# Side-Chain Preferences of a Minibinder Against YceH

The binder covered a largely polar surface of the *Escherichia coli* UPF0502 protein YceH, formed by several helices and their adjoining loops. Arginine, lysine and glutamate side chains lay among threonines there, offering both charged tips and short stretches of hydrocarbon.

The target sequence was: MKYQLTALEARVIGCLLEKQVTTPEQYPLSVNGVVTACNQKTNREPVMNLSESEVQEQLDNLVKRHYLRTVSGFGNRVTKYEQRFCNSEFGDLKLSAAEVALITTLLLRGAQTPGELRSRAARMYEFSDMAEVESTLEQLANREDGPFVVRLAREPGKRENRYMHLFSGEVEDQPAVTDMSNAVDGDLQARVEALEIEVAELKQRLDSLLAHLGD

The starting design, a 94-residue minibinder, was: MSLTELAFEALKAAREEVEDASLKREADIIIEMLKDPKTKVSLSLMINPKGNKGVIINISNPEDEIDFYIDGNLESKASELARELIKIAEAQLQ

Predicted complex (target, then binder):
């Protein structure tokens, strides 16, 4: 993968993407602003407690990697940072507003279902319905310059599959392996098999309970 | 009603209305922040391509900066209060 962001680099980039959209009057950010954004108690999974020196190290690394640039502050010499990760004049990565909202949410929170993304990304982009969320995820998964997201295997008891960004490389949970021509059929068959196993287990438990009661 | 008081009432209403447990917990955090007199409130207007409006309530103090989004297009108490906040945000933009 071209990007290979560390967890801390992903947090910093995610914060700058977020603040560029949600509070543009406070953007770009000083190192102190980045520390505050990274350590927020909301819109962050996990909540972090990074020091200024830890954040400064990440900012320096990201500037070297051309994902950030430094800018002068108004009326003072405080260094501020703006993202060059996407949608910059000289960068290659171009994302729609909807795509930025989803990628930012994934960078800041980790893997999310489409329903969680709709709710949690609304402060960056108001999706009209679930179809728009799912279409945007599909676009991100199938971009010619990507993929940038992957659909993860569905967790037992969950109605939706989670999605994760690929900017930190391959995810630990193995993605559902899908051939685009056969993805729906394969995914459905796996779900049927999982349900059949669960039903069989429940039947066995019920039979055991009834046997104890019969005595 | 001051901007802070209006934001407080909007967040209380939204807290009761949102189904997402993570957003409920986050609203509670923001409501507690609003009790600190050092806390500042600012607003950002959100307009989607269909012209529907919402408001981002940005809450900050020396230790933290947090935001919360409320949709202004629903028939709920939180949306009603958000529409009042939207009017304030629009007046600030001229």
């Amino acid at each position: 993968m071209k990007y290979q962001l560390t967890a801390l680099e992903a947090r910093v980039i995610g914060c700058l993407l977020e603040k560029q959209v949600t509070t543009p009057e406070q953007y770009p950010l000083s190192v102190n602003g980045v520390v505050t954004a990274c350590n927020q108690k909301t819109n962050r999974e996990p909540v972090m407690n990074l020091s200024e020196s830890e954040v400064q190290e990440q900012l320096d690394n990201l500037v070297k990697r051309h994902y950030l640039r430094t800018v002068s502050g108004f009326g003072n010499r405080v260094t501020k940072y703006e993202q060059r990760f996407c949608n910059s004049e000289f960068g290659d990565l171009k994302l729609s507003a909807a795509e930025v909202a989803l990628i930012t949410t994934l960078l800041l929170r980790g893997a999310q279902t489409p329903g969680e993304l709709r709710s949690r990304a609304a402060r960056m982009y108001e999706f009209s319905d679930m179809a728009e969320v799912e279409s945007t995820l599909e676009q991100l998964a199938n971009r010619e310059d990507g993929p940038f997201v992957v659909r993860l295997a569905r967790e037992p008891g969950k109605r939706e599959n989670r999605y994760m960004h690929l900017f930190s490389g391959e995810v630990e949970d193995q993605p559902a392996v899908t051939d685009m021509s056969n993805a729906v059929d394969g995914d459905l068959q796996a779900r049927v098999e999982a349900l059949e196993i669960e039903v069989a287990e429940l039947k066995q438990r019920l039979d055991s309970l009834l046997a104890h009661l019969g005595d | 009603m001051s901007l802070t008081e209006l934001a407080f009432e909007a967040l209380k209403a939204a807290r009761e209305e949102v189904e997402d447990a993570s957003l409920k917990r986050e609203a509670d955090i923001i409501i507690e922040m609003l009790k600190d007199p050092k806390t500042k409130v600012s607003l950002s207007l959100m307009i989607n391509p269909k012209g529907n409006k919402g408001v981002i309530i940005n809450i900050s103090n020396p230790e933290d900066e947090i935001d919360f989004y409320i949709d202004g297009n629903l028939e709920s108490k939180a949306s009603e209060l958000a529409r009042e906040l939207i009017k304030i945000a629009e007046a600030q933009l001229q």

The binder faced the target mainly through its second helix and three strands. Each round introduced mutations into the template, meaning the best design at that point, and was judged against it. All structures and outcomes were computational predictions, and none was measured.

## The third strand and second helix

The first round tested E65Q, and relative to the template, predicted binding persisted unchanged. On the third strand, the glutamate had only grazed target K19, Q26, T36 and Q40, whereas glutamine formed a hydrogen bond to Q26. The binder also gained contacts with target Y125 and E126 but lost some packing against K41 and T42, so the effects may have cancelled. The mutation was set aside.

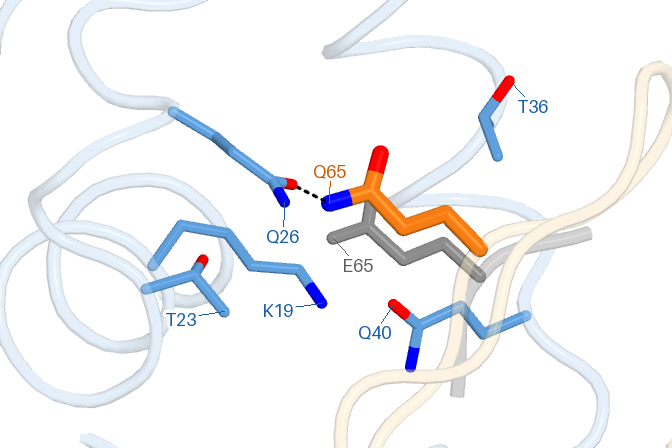
E65Q, with the old side chain in gray, the new one in orange, and target K19, T23, Q26, T36 and Q40 in blue. In every panel, a dashed line is a polar contact in that particular model; the text goes by what most predictions agree on, which may be fewer bonds.

The modeled complex suggested that E26D with D71P tightened binding, and both were carried forward. On the second helix, the shorter aspartate still rested against target T42, but gave up a hydrogen bond to the N43 backbone and a salt bridge with R109. On the third strand, proline removed a negative charge that had sat close to target E126. Relief of that repulsion plausibly outweighed the lost bonds, although neither mutation was tested alone.

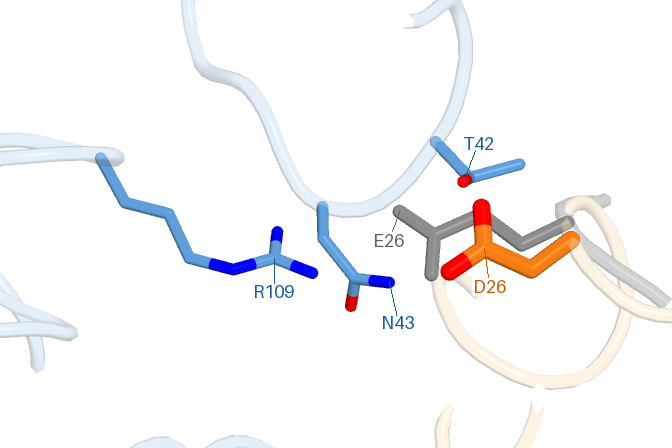
E26D beside target T42, N43 and R109.

## The loop after the first strand

For K50Y, the computed verdict was slightly better, and the tyrosine entered the template. The lysine had made a hydrogen bond to target S128 and a salt bridge with E132. Tyrosine instead lay against S128 and hydrogen-bonded to E132. Exchanging an ion pair for ring packing and a hydrogen bond may have offered a small net advantage in this setting.

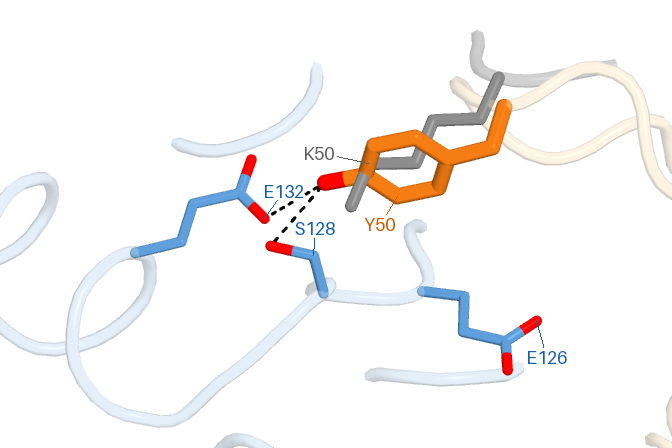
K50Y near target E126, S128 and E132, with the old binder laid onto the new pose.

The neighboring mutation, P49K, was predicted to hurt binding. Proline had packed against target Y125, and lysine kept that contact while adding a hydrogen bond to it and a salt bridge with E132. Farther away, however, binder S44 lost hydrogen bonds to target T22 and E25, and binder D20 no longer leaned on target S119. These losses, or a more flexible loop, may have outweighed the local gains. Proline was retained.

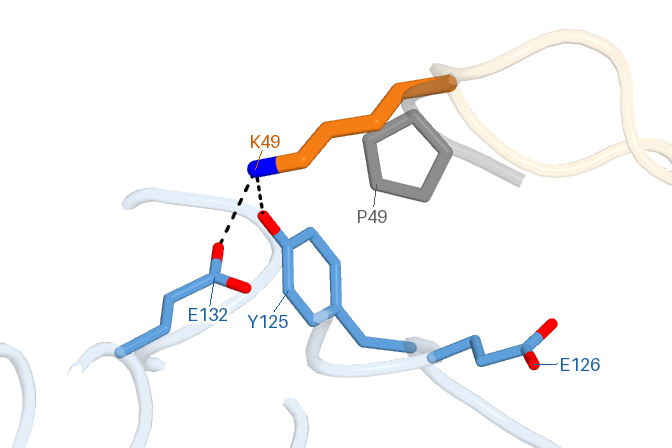
P49K with target Y125, E126 and E132.

## Around the target's threonines

E65Q was then tried on the updated template, and predicted binding improved. As before, a glutamate with only marginal contacts became a glutamine hydrogen-bonded to target Q26, but this time no packing was lost elsewhere. That difference may explain why the same mutation fared differently in the two backgrounds. It was carried forward.

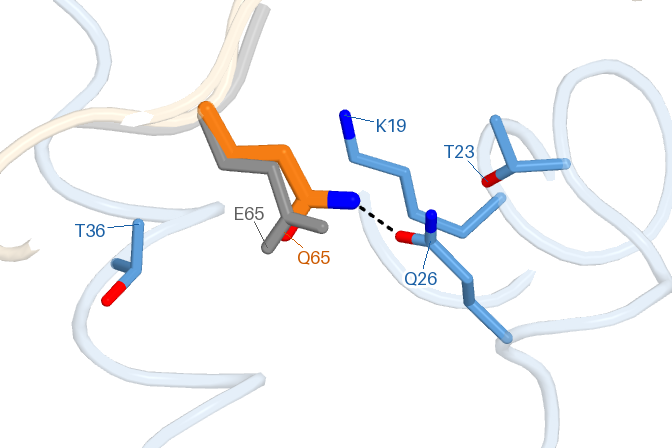
E65Q among target K19, T23, Q26 and T36.

Modeling indicated that D26Q with I29Q loosened binding severely, and the pair was rejected. In the template, both helix residues pressed against target T42, and the isoleucine also met K41. The variant could not be placed reliably on the target, so its contacts were unknown. Replacing a branched hydrocarbon with a polar amide could have disrupted this patch, but the damage could not be assigned to either mutation.

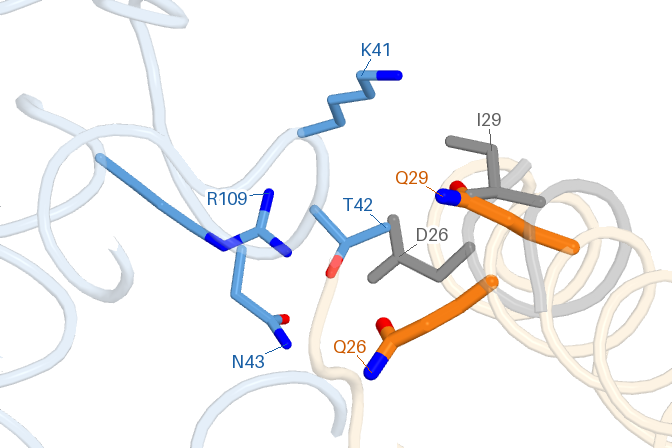
D26Q and I29Q with target K41, T42, N43 and R109.

## From the second helix across the strands

For R25I with Y50H, the prediction was essentially no difference, and the template stayed as it was. Neither arginine nor isoleucine at helix position 25 held a steady contact with the target. In the loop, histidine preserved the tyrosine's packing against target S128 and its hydrogen bond to E132, though not the bond to S128. One polar ring appeared able to stand in for the other.

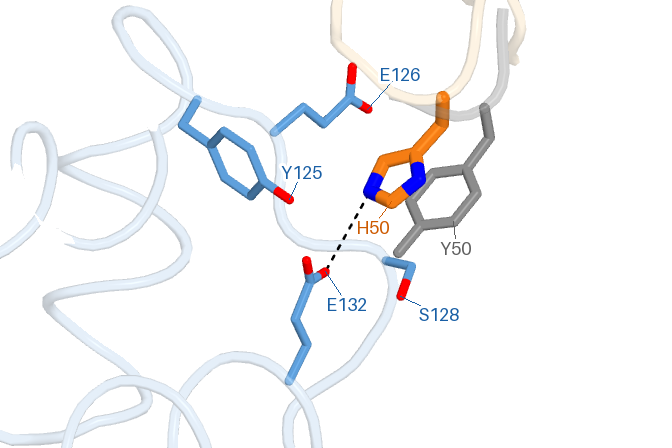
Y50H near target Y125, E126, S128 and E132.

The next round combined D26E with N58Y, which hurt predicted binding. Glutamate recovered its bonds to the target's N43 backbone and R109. On the second strand, where asparagine had only brushed target T23, tyrosine packed against T23 and Q26 and hydrogen-bonded to the latter. Meanwhile, binder Q65 lost its own bond to target Q26, and binder D64 lost a salt bridge with target K41. The larger side chains may have gained contacts at the expense of others, and neither was kept.

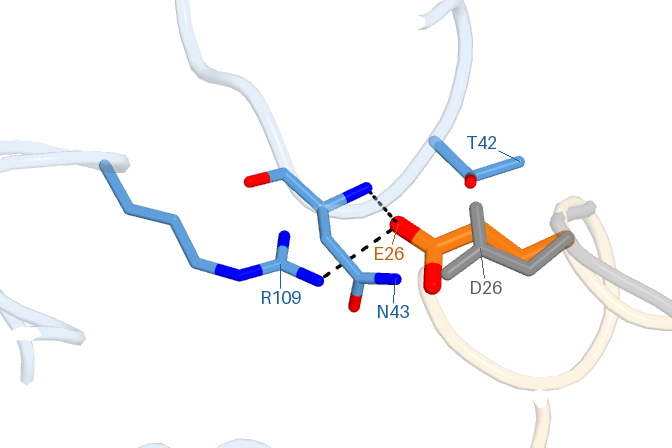
D26E beside target T42, N43 and R109.

With Y50A and Y69D, predicted binding deteriorated sharply. Binder Y50 had engaged target S128 and E132, while binder Y69, on the third strand, had covered target A122 and R123 and hydrogen-bonded to E126. No trustworthy arrangement of the complex emerged for the variant, which was discarded. Losing both rings and placing an acid where it could face E126 offered a plausible explanation.

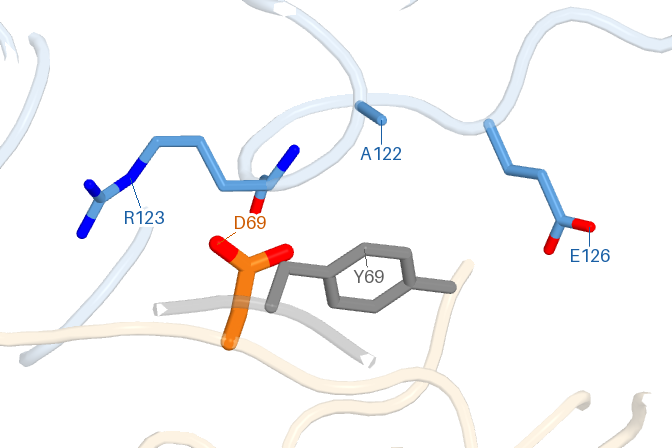
Y69D with target A122, R123 and E126.

The modeled complex suggested that I66G with Y69F tightened binding greatly, and both third-strand mutations joined the template. Phenylalanine kept the packing against target A122 and R123 and now lay against E126 instead of hydrogen-bonding to it. Glycine surrendered the isoleucine's packing against target T42, but binder I30 gained contact with that threonine, and binder D26 bonded to the target's N43 backbone. Removing bulk may have let the helix settle more favorably, despite several polar contacts lost elsewhere. The share of each mutation remained unresolved.

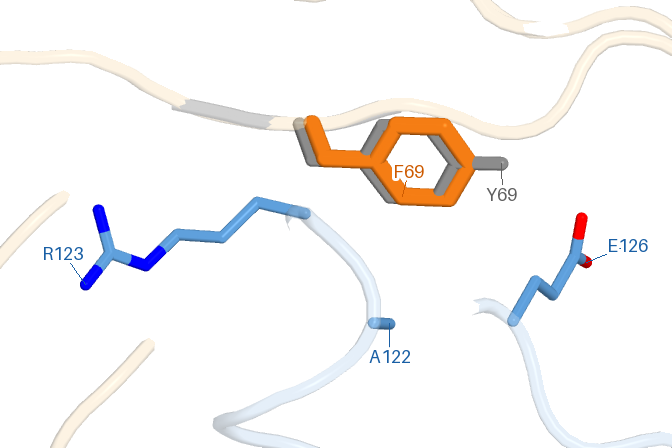
Y69F against target A122, R123 and E126.

## The first strand and the start of the second helix

For S44V with Y50K, the computed verdict was better, and both were kept, returning position 50 to lysine. Valine, on the first strand, lost the serine's hydrogen bond to the target's T22 backbone and only skimmed V21, T22 and P24. Lysine retained little of the tyrosine's contact with target S128. These local changes did not explain the gain, although a new hydrogen bond from binder N58 to the same T22 backbone may have contributed.

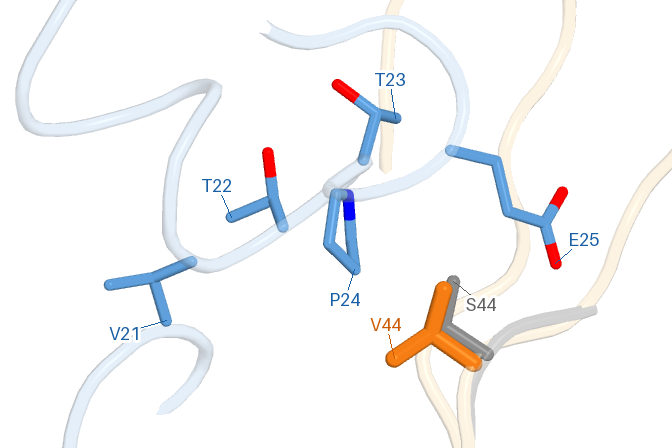
S44V alongside target V21, T22, T23, P24 and E25.

At the start of the second helix, S22P did not appreciably change predicted binding and was not adopted. The serine's hydrogen bond to target R109 gave way to proline packing against R120, while binder D20 came near the like charge of target E116. Proline is often tolerated in the first turn of a helix, which may have made this an even trade.

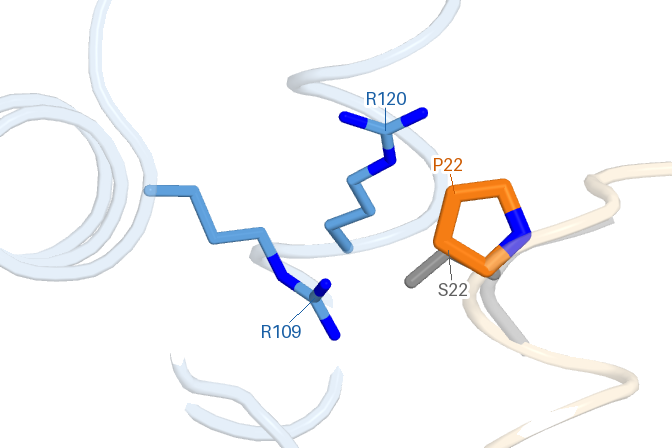
S22P near target R109 and R120.

With N48S, on the first strand, predicted binding stayed about level with the template. Asparagine had hydrogen-bonded to target E126, which the shorter serine scarcely reached. That bond therefore seemed to contribute little, perhaps because water could replace it. The template kept its asparagine.

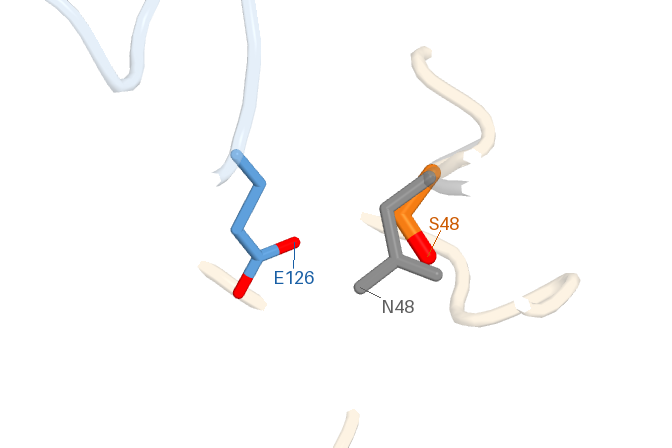
N48S opposite target E126.

## The face formed by the strands

Modeling indicated that V44I with F69L loosened binding, so neither was retained. Isoleucine, like valine, made only glancing contact around target T22. Leucine still met target A122 and R123 but lacked the ring's packing against E126, and binder N58 lost its bond to the target's T22 backbone. Either loss could have mattered, and contacts gained elsewhere apparently did not compensate.

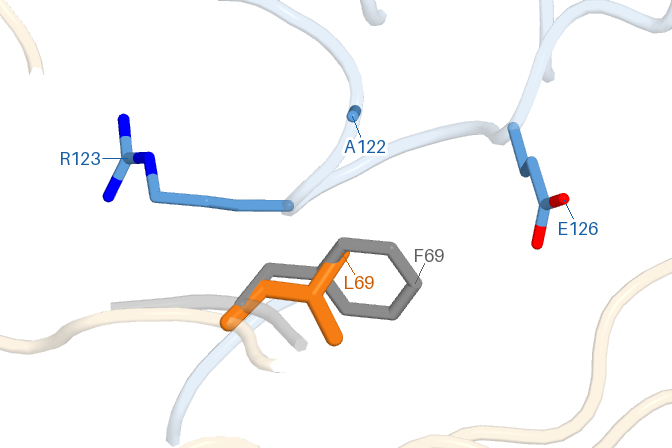
F69L against target A122, R123 and E126.

For N58Q with Q65D, the prediction was worse, and the template was unchanged. Glutamine at position 58 reproduced the asparagine's contacts with target T22 and T23. Aspartate at position 65 still lay against target T36 and Q40 but lost the hydrogen bond to Q40. A preference for a neutral amide there would agree with the second test of E65Q. However, binder S22, N48 and I56 also lost contacts, leaving the cause uncertain.

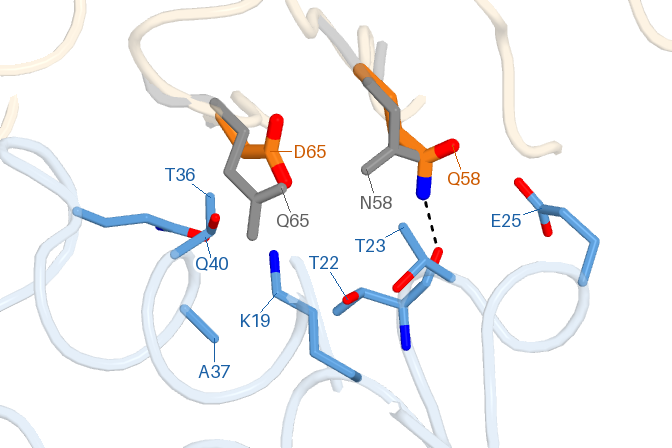
Q65D and N58Q among target residues including T22, T23, T36 and Q40.

The next mutation, M46R on the first strand, made no clear difference to predicted binding. Methionine had lightly touched target R123 and M124, whereas arginine hydrogen-bonded to the M124 backbone. The cost of bringing a positive charge toward R123 may have offset that bond. Methionine remained in the template.

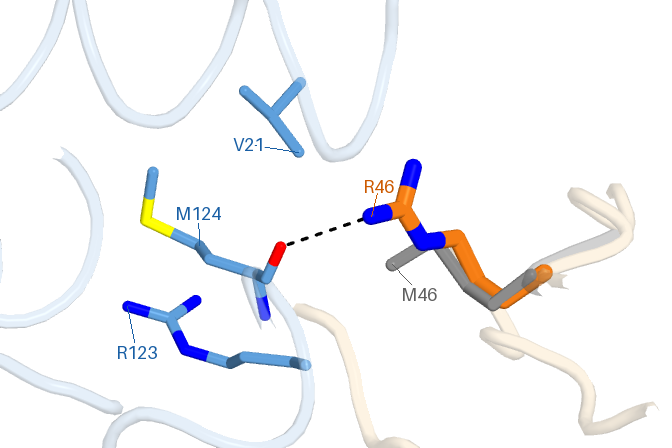
M46R near target V21, R123 and M124.

## The rim near target R109 and R120

With S22Y and P49K, predicted binding persisted about unchanged, and neither was carried forward. Tyrosine exchanged the serine's bond to target R109 for one to E45, and packed against E45, R109 and R120. Lysine replaced the proline's packing against target Y125 with a hydrogen bond and formed a salt bridge with E132. Because P49K alone had been unfavorable in an earlier template, the two may have offset each other, though both could have been neutral here.

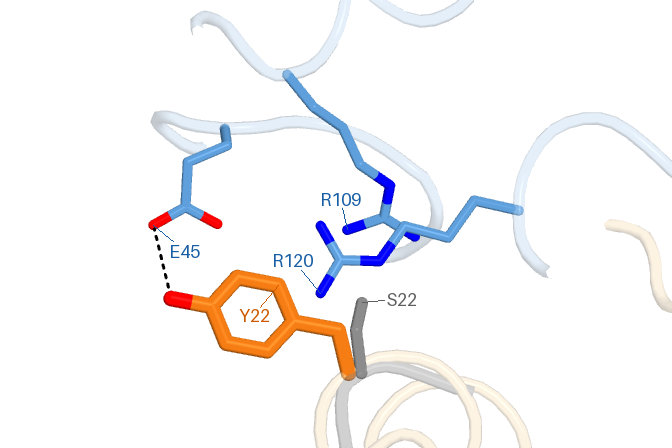
S22Y among target E45, R109 and R120.

The modeled complex suggested that S22Q left binding much as it was. Serine had bonded only to target R109, while glutamine hydrogen-bonded to and packed against both R109 and R120. As with proline and tyrosine at this position, binder D20 came close to target E116, a repulsion that may have absorbed any benefit. Serine was kept.

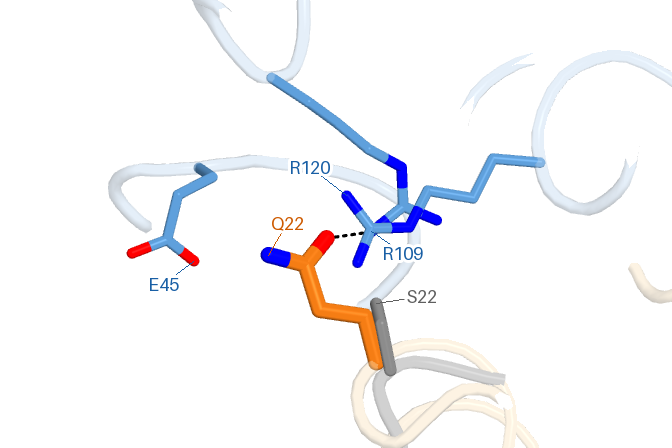
S22Q with target E45, R109 and R120.

## The interface as a whole

The best design carried E26D, S44V, E65Q, I66G, Y69F and D71P. It was predicted to bind far better than the starting design, and its interface was modeled with confidence.

Its sequence was: MSLTELAFEALKAAREEVEDASLKRDADIIIEMLKDPKTKVSLVLMINPKGNKGVIINISNPEDQGDFFIPGNLESKASELARELIKIAEAQLQ

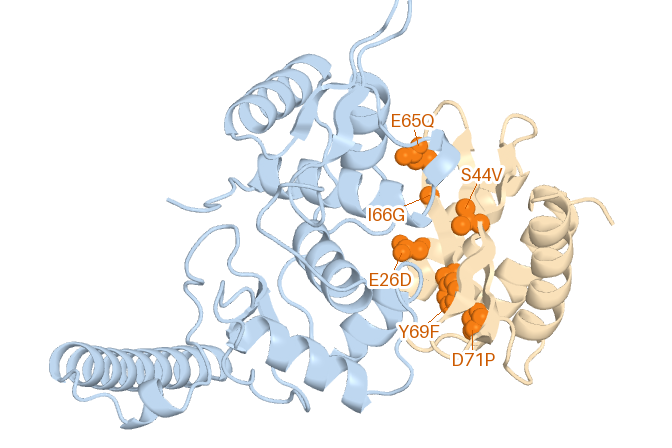
The whole final complex, with the target in pale blue, the binder in pale orange, and side chains that differ from the start as orange spheres.

The predictions favored a binder built around two packing sites. At the first, binder D26, I29 and I30 gathered around target T42, combining hydrophobic side chains with a short acid that, in the best design, also reached target N43 and R109. Glycine at binder position 66 accompanied this arrangement. At the second, an aromatic ring at binder position 69 covered target A122 and R123, with phenylalanine present in the best variants.

Around these sites, the models favored neutral amides, namely binder N58 against target T22 and T23, and binder Q65 against target T36 and Q40. They also favored an uncharged residue at position 71, near target E126, and proline at position 49, against target Y125. Binder D20 and D67 supplied salt bridges to target R120 and R123, respectively, although neither was varied. Valine was accommodated at position 44, while positions 22, 25, 46, 48 and 50 tolerated alternatives.

The predictions argued against polar replacement of binder I29, loss of the ring at position 69, larger side chains at positions 26 and 58, and acids at positions 65, 69 and 71, with the caution that most of this evidence came from paired mutations. On this charged surface, they favored preserving snug packing and avoiding like charges over simply adding hydrogen bonds and salt bridges.